How does a protein grip a patch of helices that offers so few large side chains? Our site, on a quinol monooxygenase from Bacillaceae, is rich in alanine and glycine, with a proline, an isoleucine, a histidine and a few charges among them. A binder has to fit that low relief while accommodating its polar groups.

Here is the target: MIIIHAFIKVNPEKRDEFLAAADKVMAGSKAEEGNISYHLYEDTKEQNSFVMVEEWKDQEAVKFHRGAPHYIAFGAESKSLLLGAPQVKVFEAEKLQ

And here is our starting nanobody: QLQLVESGGGLVQAGGSLRLSCTASGRTYFMGWFRQGPGKEREFVALIYWSTGSTYYADSVKGRFTISRDNAKNTLYLQMNSLKSEDTAVYYCAAGGTDPSTGKYREYWGKGTRVTVSS

The predicted pose of the binder on its target:
């Protein structure tokens, strides 16, 4: 199983535009066969700081996702909405419970 | 429902050029080209974001392919120059838009157009 945490700092003036873009990429990503889960969370102590928490079956699922139109479009659409590049952490993991 | 119809595929010699077209039946957030070569997985080629006109290319085609649009004809183009045998694939038009039955995001795909590059 592959876990991805994408940390995203959003321009406060672009919050609503970002959330609309995120809704589109979440819908597309959840429809992929290799996706286990795909959810956006916000830091309760720092507004407009988000993490996308993703679970994928394997590395081939992640490769397919990174070539998908919804992923490419989200990268393009969100670039001007962020305060900087997302910080992405990728883990190989086994679910214990 | 949004429909995408590709055209312009064919046989071309290496080093040659070809222009693909894709006509959309409705409005989109973005449109793009993907391709699937023999025995390979479908891969990204180029994309244009509809509201800004911003373009994005796969590294393998950057400098050789140009994506463009004609808003009046609701048509997406891919100008492919300096074609290589590695560019042989079925090319698919893809779009992101809203599903009118749910109001939610949906991806739409054309049936594809074949490009064969002979050496």
């Amino acid at each position: 199983m592959i876990i991805i945490h994408a940390f995203i700092k959003v321009n406060p003036e672009k919050r609503d535009e970002f959330l609309a873009a995120a809704d589109k990429v979440m819908a597309g990503s959840k429809a992929e066969e290799g996706n286990i889960s795909y959810h956006l969370y916000e830091d309760t102590k720092e507004q407009n700081s988000f993490v996308m928490v993703e679970e994928w079956k394997d590395q081939e699922a992640v490769k397919f996702h990174r070539g998908a139109p919804h992923y490419i479009a989200f990268g393009a659409e969100s670039k001007s909405l962020l305060l900087g590049a997302p910080q992405v952490k990728v883990f190989e993991a086994e679910k214990l419970q | 429902q949004l429909q995408l119809v590709e055209s312009g595929g064919g046989l071309v010699q290496a080093g040659g050029s070809l222009r693909l077209s894709c006509t959309a039946s409705g409005r989109t957030y973005f449109m793009g080209w993907f391709r699937q070569g023999p025995g390979k997985e479908r891969e990204f080629v180029a994309l244009i974001y509809w509201s800004t006109g911003s373009t994005y290319y796969a590294d393998s085609v950057k400098g050789r392919f140009t994506i463009s649009r004609d808003n009046a004809k609701n048509t997406l183009y891919l100008q492919m120059n300096s074609l290589k045998s590695e560019d042989t694939a079925v090319y698919y038009c893809a779009a992101g838009g809203t599903d009118p039955s749910t109001g939610k995001y949906r991806e739409y795909w054309g049936k594809g157009t074949r490009v064969t590059v002979s050496s």

Numbering runs sequentially along each chain, without an antibody scheme. Nothing here is measured: structures and binding outcomes alike are computational predictions. In each round, a script edits the binder that is the current lead.

## Round 1

We begin with p.Phe30Met + p.Tyr49Phe + p.Tyr56Ser. Binder Phe30 rests on target Pro69 and Ala73, Tyr49 hydrogen-bonds to target Glu77, and Tyr56 touches target Ala76.

In silico, the variant roughly matches the start, which we keep. The pose is different: Met30 meets target His70, Phe49 meets target Lys24, and Ser56 hydrogen-bonds to Lys24 and Glu77. New contacts may offset those lost.

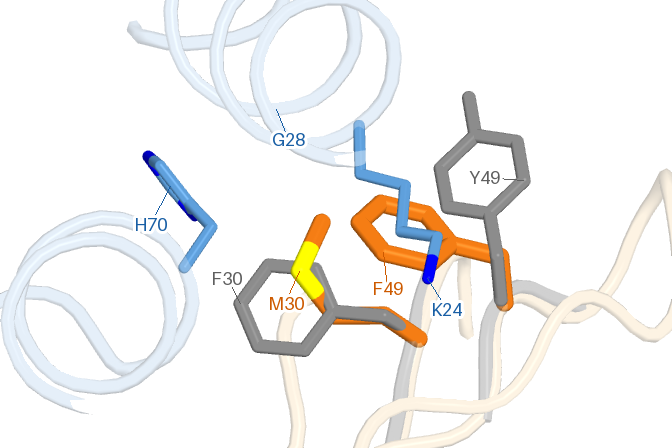
Here are p.Tyr49Phe and p.Phe30Met, the old binder laid onto the new pose, with old side chains gray, new ones orange, and target Lys24, Gly28 and His70 blue. Each close-up shows one of several predicted models, with close polar atoms joined by dashes; the description keeps to bonds found in a majority of the models.

## Round 2

Next comes p.Phe30Tyr + p.Leu47Ala + p.Tyr49Phe. Besides the contacts of Phe30 and Tyr49, this involves Leu47, which lies against target Ile72 and Ala73.

The variant underperforms in silico, and no reliable pose emerges. Shortening the leucine may remove useful nonpolar contact, though no edit is isolated.

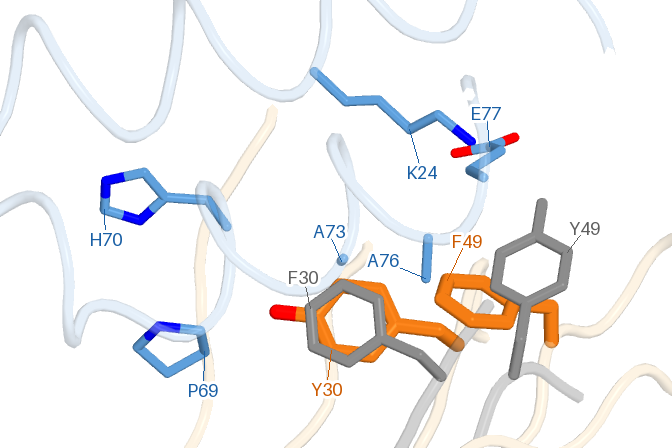
We see p.Phe30Tyr and p.Tyr49Phe with target Pro69, Ala73 and Glu77.

## Round 3

Now consider p.Tyr105Phe + p.Glu107Asp. Tyr105 covers target Lys24, Ala27, Gly28 and His70. Glu107 touches target Pro69 and His70, hydrogen-bonding to the histidine's backbone and side chain.

This pair outperforms the start in silico by a wide margin and becomes the current lead. Phe105 retains Lys24 and His70, Asp107 preserves the glutamate's contacts, and binder Ala94 now reaches Pro69. Perhaps the shorter acid makes the same bonds with less flexibility to lose, but removing the hydroxyl could matter too.

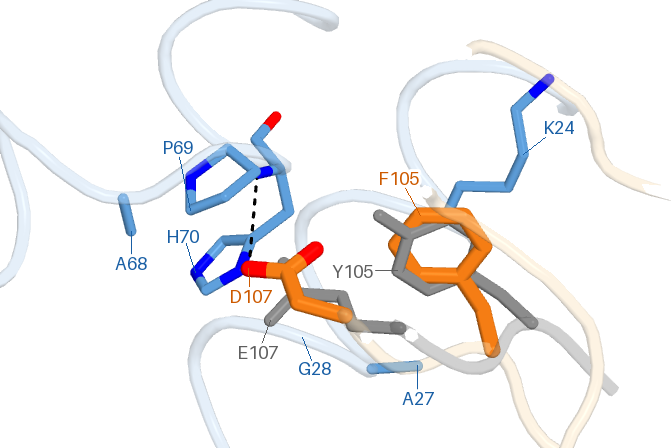
Target Lys24, Pro69 and His70 accompany p.Tyr105Phe and p.Glu107Asp.

## Round 4

With p.Phe30Leu + p.Leu47Tyr, we alter residues that both touch target Ala73, with Phe30 also on Pro69.

The result underperforms heavily in silico and cannot be placed with confidence. A ring added at 47 apparently cannot replace one removed at 30.

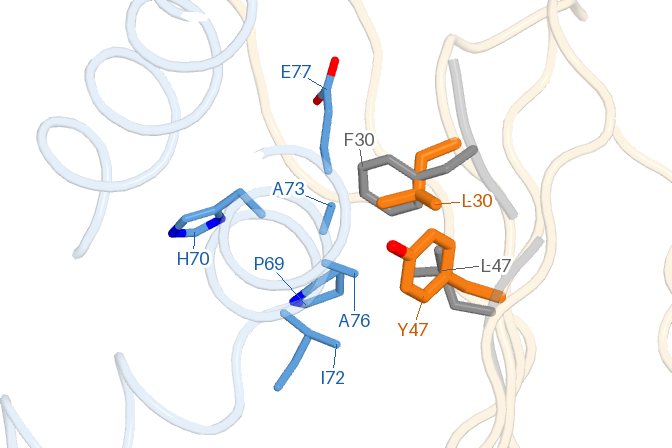
This view shows p.Leu47Tyr and p.Phe30Leu with target Pro69, Ile72 and Ala73.

## Round 5

Take p.Phe30Gly + p.Asp107Ile. Phe30 lies over target Pro69 and Ala73, while Asp107 hydrogen-bonds to target His70.

In silico it greatly underperforms the current lead, leaving the pose uncertain. Glycine has no side chain to pack, and isoleucine's cannot hydrogen-bond, so either loss could be responsible.

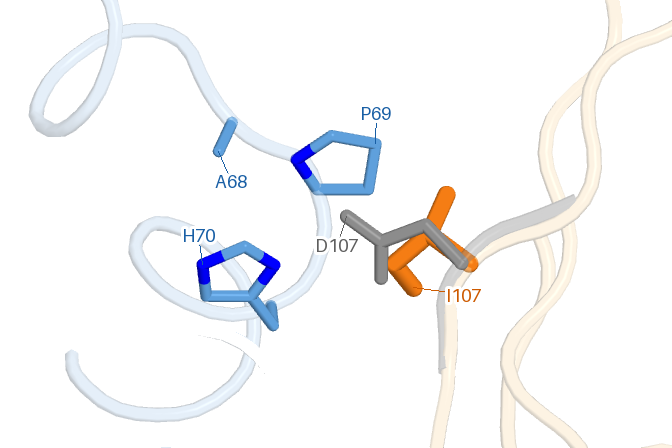
Laid onto the earlier pose, p.Asp107Ile appears with target Ala68, Pro69 and His70.

## Round 6

The edits p.Phe30Pro + p.Tyr49His + p.Asp107Leu revisit those positions and add Tyr49. In the current lead, it touches target Ala73, Ala76 and Glu77, hydrogen-bonding to the backbone of Ala73 and Glu77.

They underperform by far in silico, with no dependable pose. Leucine cannot reproduce the acid's bonds, and proline may distort the binder's backbone.

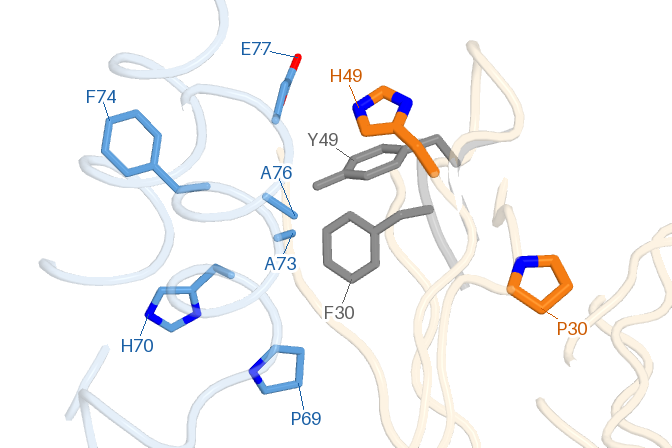
The earlier pose frames p.Tyr49His and p.Phe30Pro with target Pro69, Ala73 and Glu77.

## Round 7

What about p.Tyr49Phe + p.Phe105Asp + p.Asp107Met? Tyr49 and Asp107 supply the hydrogen bonds just described, and Phe105 leans on target Lys24 and His70.

The combination strongly underperforms in silico, and its placement is unresolved. An acid at 105 might seem to suit the lysine, but it probably cannot repay the lost ring and hydrogen bonds.

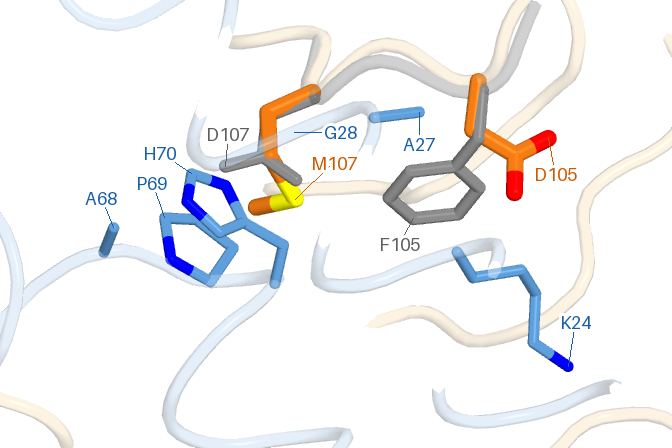
On the earlier pose, p.Phe105Asp and p.Asp107Met are drawn with target Lys24, Pro69 and His70.

## Round 8

Both rings grow in p.Tyr29Trp + p.Phe30Trp. Tyr29 touches target Lys24, and Phe30 touches target Pro69 and Ala73.

This variant underperforms in silico. Yet the tryptophans keep those partners, and binder Phe105 adds target Ala27. The contacts do not explain the decline.

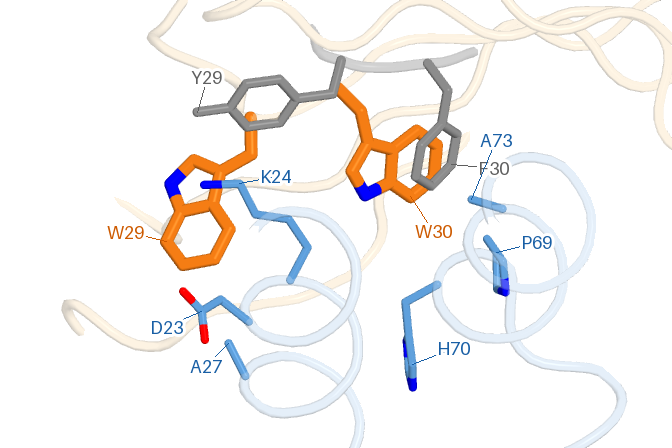
Here p.Phe30Trp and p.Tyr29Trp appear with target Lys24, Pro69 and Ala73.

## Round 9

We move to p.Tyr29Trp + p.Phe30Leu + p.Asp107Trp, replacing residues that meet target Lys24, Pro69, His70 and Ala73.

By a large margin, it underperforms in silico, and no clear pose is found. Tryptophan may be too bulky for the aspartate's place, and it lacks the oxygens that accept hydrogen bonds.

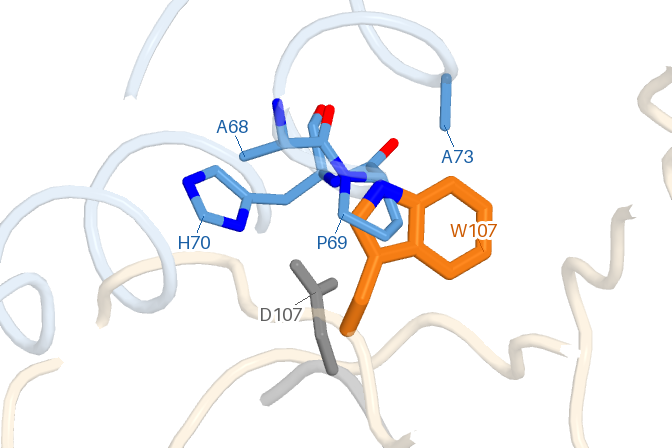
Target Pro69 and His70 are shown with p.Asp107Trp, laid onto the earlier pose.

## Round 10

In p.Phe105Leu + p.Asp107Ala, we trim the ring on target Lys24 and His70 and the acid bonded to His70.

The trimmed binder underperforms severely in silico, without a trustworthy pose. Leucine keeps position 105 nonpolar, so suspicion falls on the missing carboxylate, although the edits are not separated.

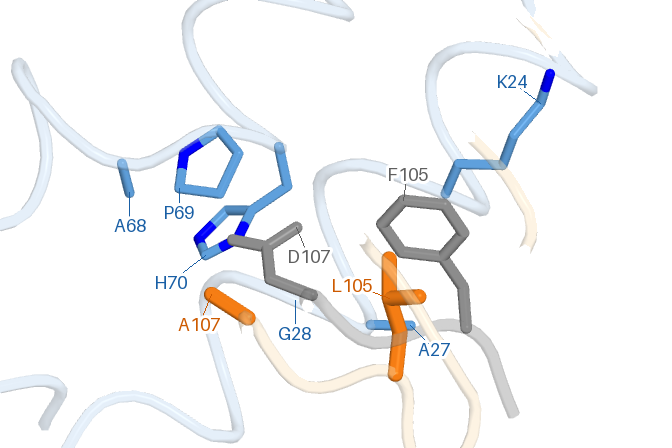
We see p.Phe105Leu and p.Asp107Ala with target Lys24, Pro69 and His70.

## Round 11

Next is p.Phe30Val + p.Tyr49Glu. Between them, the old rings span target Pro69, Ala73, Ala76 and Glu77.

In silico, this underperforms sharply. The pose is uncertain even with binder Asp107 intact. Valine has less reach than phenylalanine, and the new glutamate may repel Glu77.

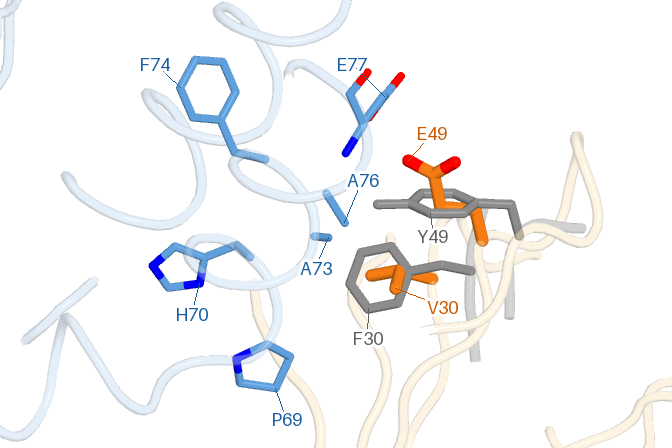
This view shows p.Tyr49Glu and p.Phe30Val with target Pro69, Ala73 and Glu77.

## Round 12

Consider p.Phe30Trp + p.Phe105Asp, changing the ring on target Pro69 and Ala73 and the ring on target Lys24 and His70.

The pair greatly underperforms in silico and yields no convincing pose. Trp30 kept its contacts in round 8, so a charge in place of Phe105 seems the likelier disruption.

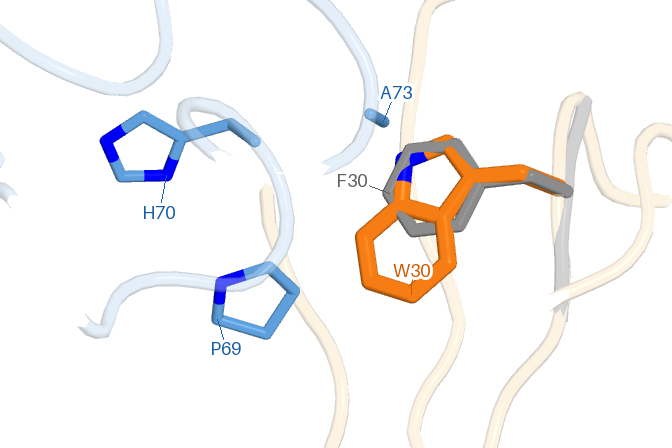
Overlaid on the earlier pose, p.Phe30Trp appears with target Pro69, His70 and Ala73.

## Round 13

With p.Phe30Tyr + p.Phe105Tyr + p.Asp107Gln, those same rings gain hydroxyls, and the acid bonded to target His70 becomes a longer amide.

These edits underperform heavily in silico, leaving no reliable contacts to inspect. The starting design accommodates Tyr105, which points tentatively to Tyr30 or Gln107.

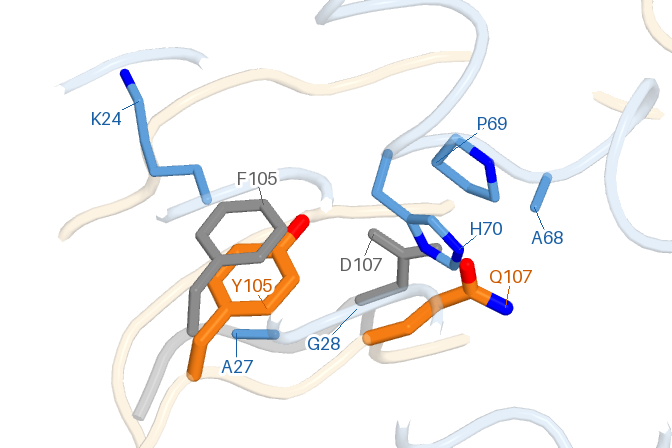
Target Lys24, Pro69 and His70 accompany p.Phe105Tyr and p.Asp107Gln.

## Round 14

Now take p.Tyr49Ile + p.Tyr56Phe + p.Asp99Asn. Tyr49 hydrogen-bonds to the target backbone at Ala73 and Glu77, Tyr56 touches target Ala76, and Asp99 has no persistent target partner.

In silico, the variant far outperforms the current lead, and all three edits carry forward. Ile49 only grazes Ala73 and Glu77, Phe56 keeps Ala76, and Asn99 still lacks a steady partner. Binder Phe30 gains target His70 as Phe105 loses it, and binder Arg106 gains target Ala31.

So the tyrosine's hydrogen bonds are dispensable in this combination. A smaller residue at 49 may let the binder settle differently, but we cannot assign the credit to one edit.

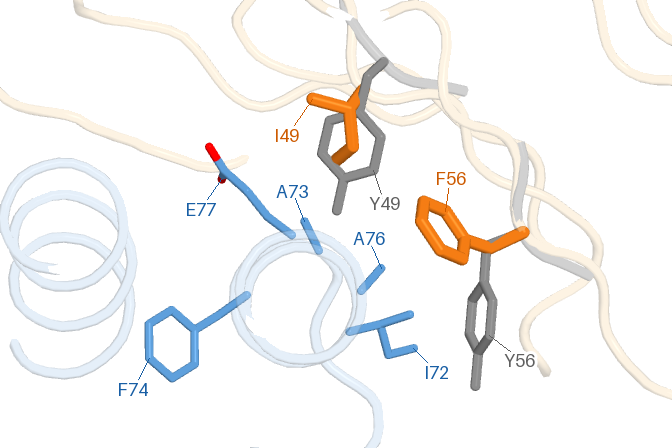
Here are p.Tyr49Ile and p.Tyr56Phe with target Ala73, Ala76 and Glu77.

## Round 15

We turn to p.Phe56Leu + p.Phe105Met + p.Asp107Tyr. The old rings touch target Ala76 and Lys24 respectively, and Asp107 bonds to target His70.

The result underperforms by far in silico. In a shifted pose, Leu56 merely brushes target Ile72 and Ala76, while Met105 keeps Lys24. Tyr107 bonds to the histidine's side chain but no longer its backbone. Binder Glu41 loses its salt bridge to target Lys63, and binder Ala94 and Arg106 leave target Pro69 and Ala31. The bulkier tyrosine may push the surfaces out of register.

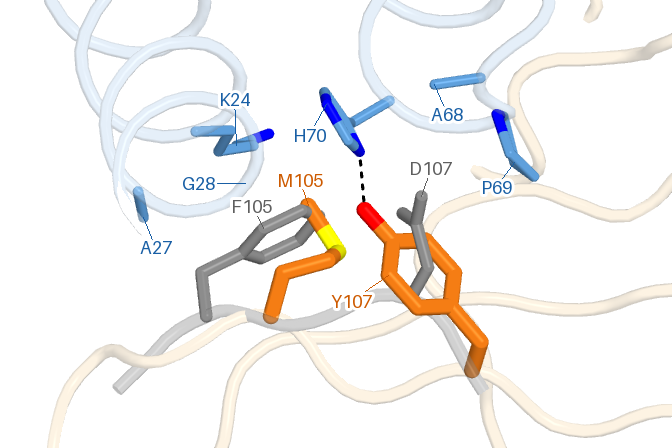
We see p.Asp107Tyr and p.Phe105Met with target Lys24, Pro69 and His70.

## Round 16

What happens with p.Phe56Val + p.Phe105Gln + p.Arg106Tyr? Those same rings change, along with Arg106, which touches target Ala31 and hydrogen-bonds to the backbone of target Ala27.

It strongly underperforms in silico, and the pose is unresolved. Lost aromatic packing and the loss of arginine's long, flexible donor are both plausible causes.

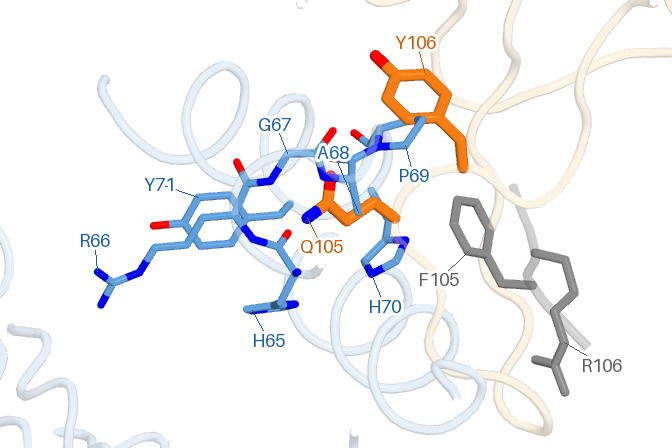
On the earlier pose, p.Phe105Gln and p.Arg106Tyr are drawn with target Gly67, Pro69 and His70.

## Round 17

Every edited side chain grows in p.Leu47Phe + p.Ala94Thr + p.Phe105Trp. The originals touch target Ala73, Pro69 and Lys24, respectively.

The enlarged variant underperforms in silico. Phe47 adds target Ala76, Trp105 adds target Ala27, Gly28 and His70, and binder Phe56 reaches target Glu77. However, Thr94 scarcely meets Pro69, binder Arg106 leaves target Ala31, and binder Asp107 loses its bond to the His70 backbone. Extra bulk seems to displace more useful contacts.

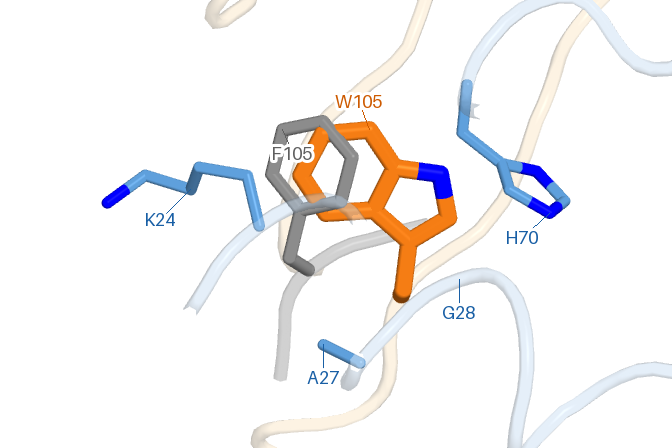
This view shows p.Phe105Trp with target Lys24, Ala27, Gly28 and His70.

## Round 18

Consider p.Tyr29Trp + p.Leu47Glu + p.Asp107Glu. Tyr29 touches target Lys24, Leu47 touches target Ala73, and Asp107 bonds to target His70.

In silico, the combination greatly underperforms. Trp29 adds contacts, including a hydrogen bond to target Glu77, and Glu47 lies against target Pro69, Ile72 and Ala73, bonding to the Ala73 backbone. Glu107 misses the His70 backbone, while binder Ala94, Phe105 and Arg106 leave target Pro69, Lys24 and Ala31, respectively. Placing a charge on nonpolar surface and lengthening the acid may both be costly.

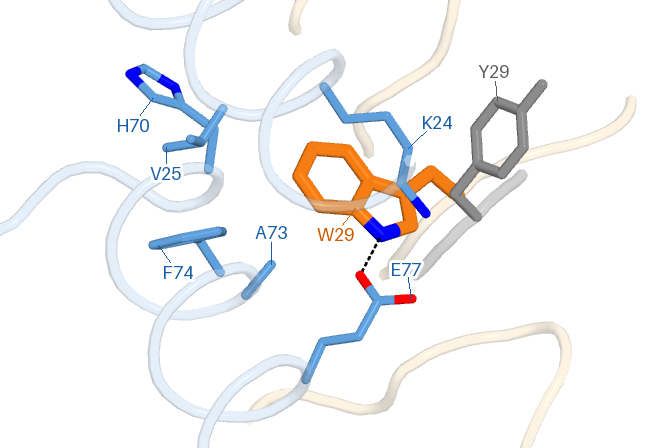
Here p.Tyr29Trp appears with target Lys24, His70, Ala73 and Glu77.

## What the predictions favor

The best design comes from round 14 and far outperforms the start in silico, with a confidently predicted interface. It carries p.Tyr49Ile + p.Tyr56Phe + p.Asp99Asn + p.Tyr105Phe + p.Glu107Asp.

Its sequence is: QLQLVESGGGLVQAGGSLRLSCTASGRTYFMGWFRQGPGKEREFVALIIWSTGSTFYADSVKGRFTISRDNAKNTLYLQMNSLKSEDTAVYYCAAGGTNPSTGKFRDYWGKGTRVTVSS

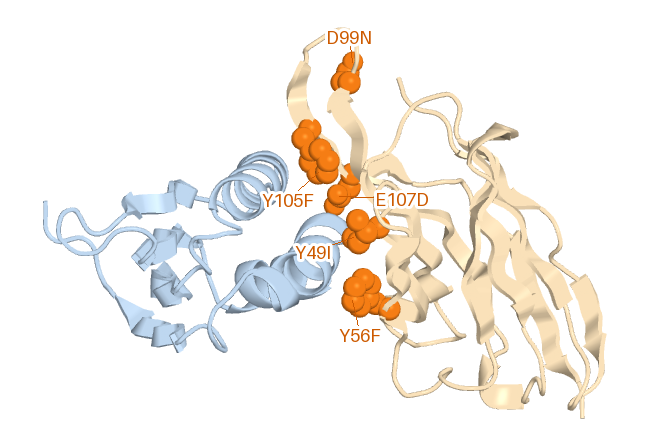
The whole complex shows the target in pale blue, the binder in pale orange, and side chains that differ from the start as orange spheres.

So what does this target want? Because the edits come in groups, our lessons are inferences. The predictions favor nonpolar cover for target Pro69, Ile72, Ala73 and Ala76, supplied by binder Phe30, Phe34, Phe44, Leu47, Phe56, Trp109 and the small Ala94. No replacement of Phe30 appears in an improved design, though methionine is tolerated in a different pose.

They also favor a short acid at binder position 107, bonded to both the backbone and side chain of target His70. Every variant that replaces this aspartate fares far worse. Around that center, binder Tyr29 and Phe105 lay rings against target Lys24, Arg106 bonds to the target Ala27 backbone, and Glu41 pairs with target Lys63. At binder position 49, a lightly touching isoleucine suffices.

The predictions argue against acids at binder positions 47, 49 and 105, and against enlarging side chains simply to touch more surface. They favor close nonpolar packing that leaves the aspartate's hydrogen bonds in place.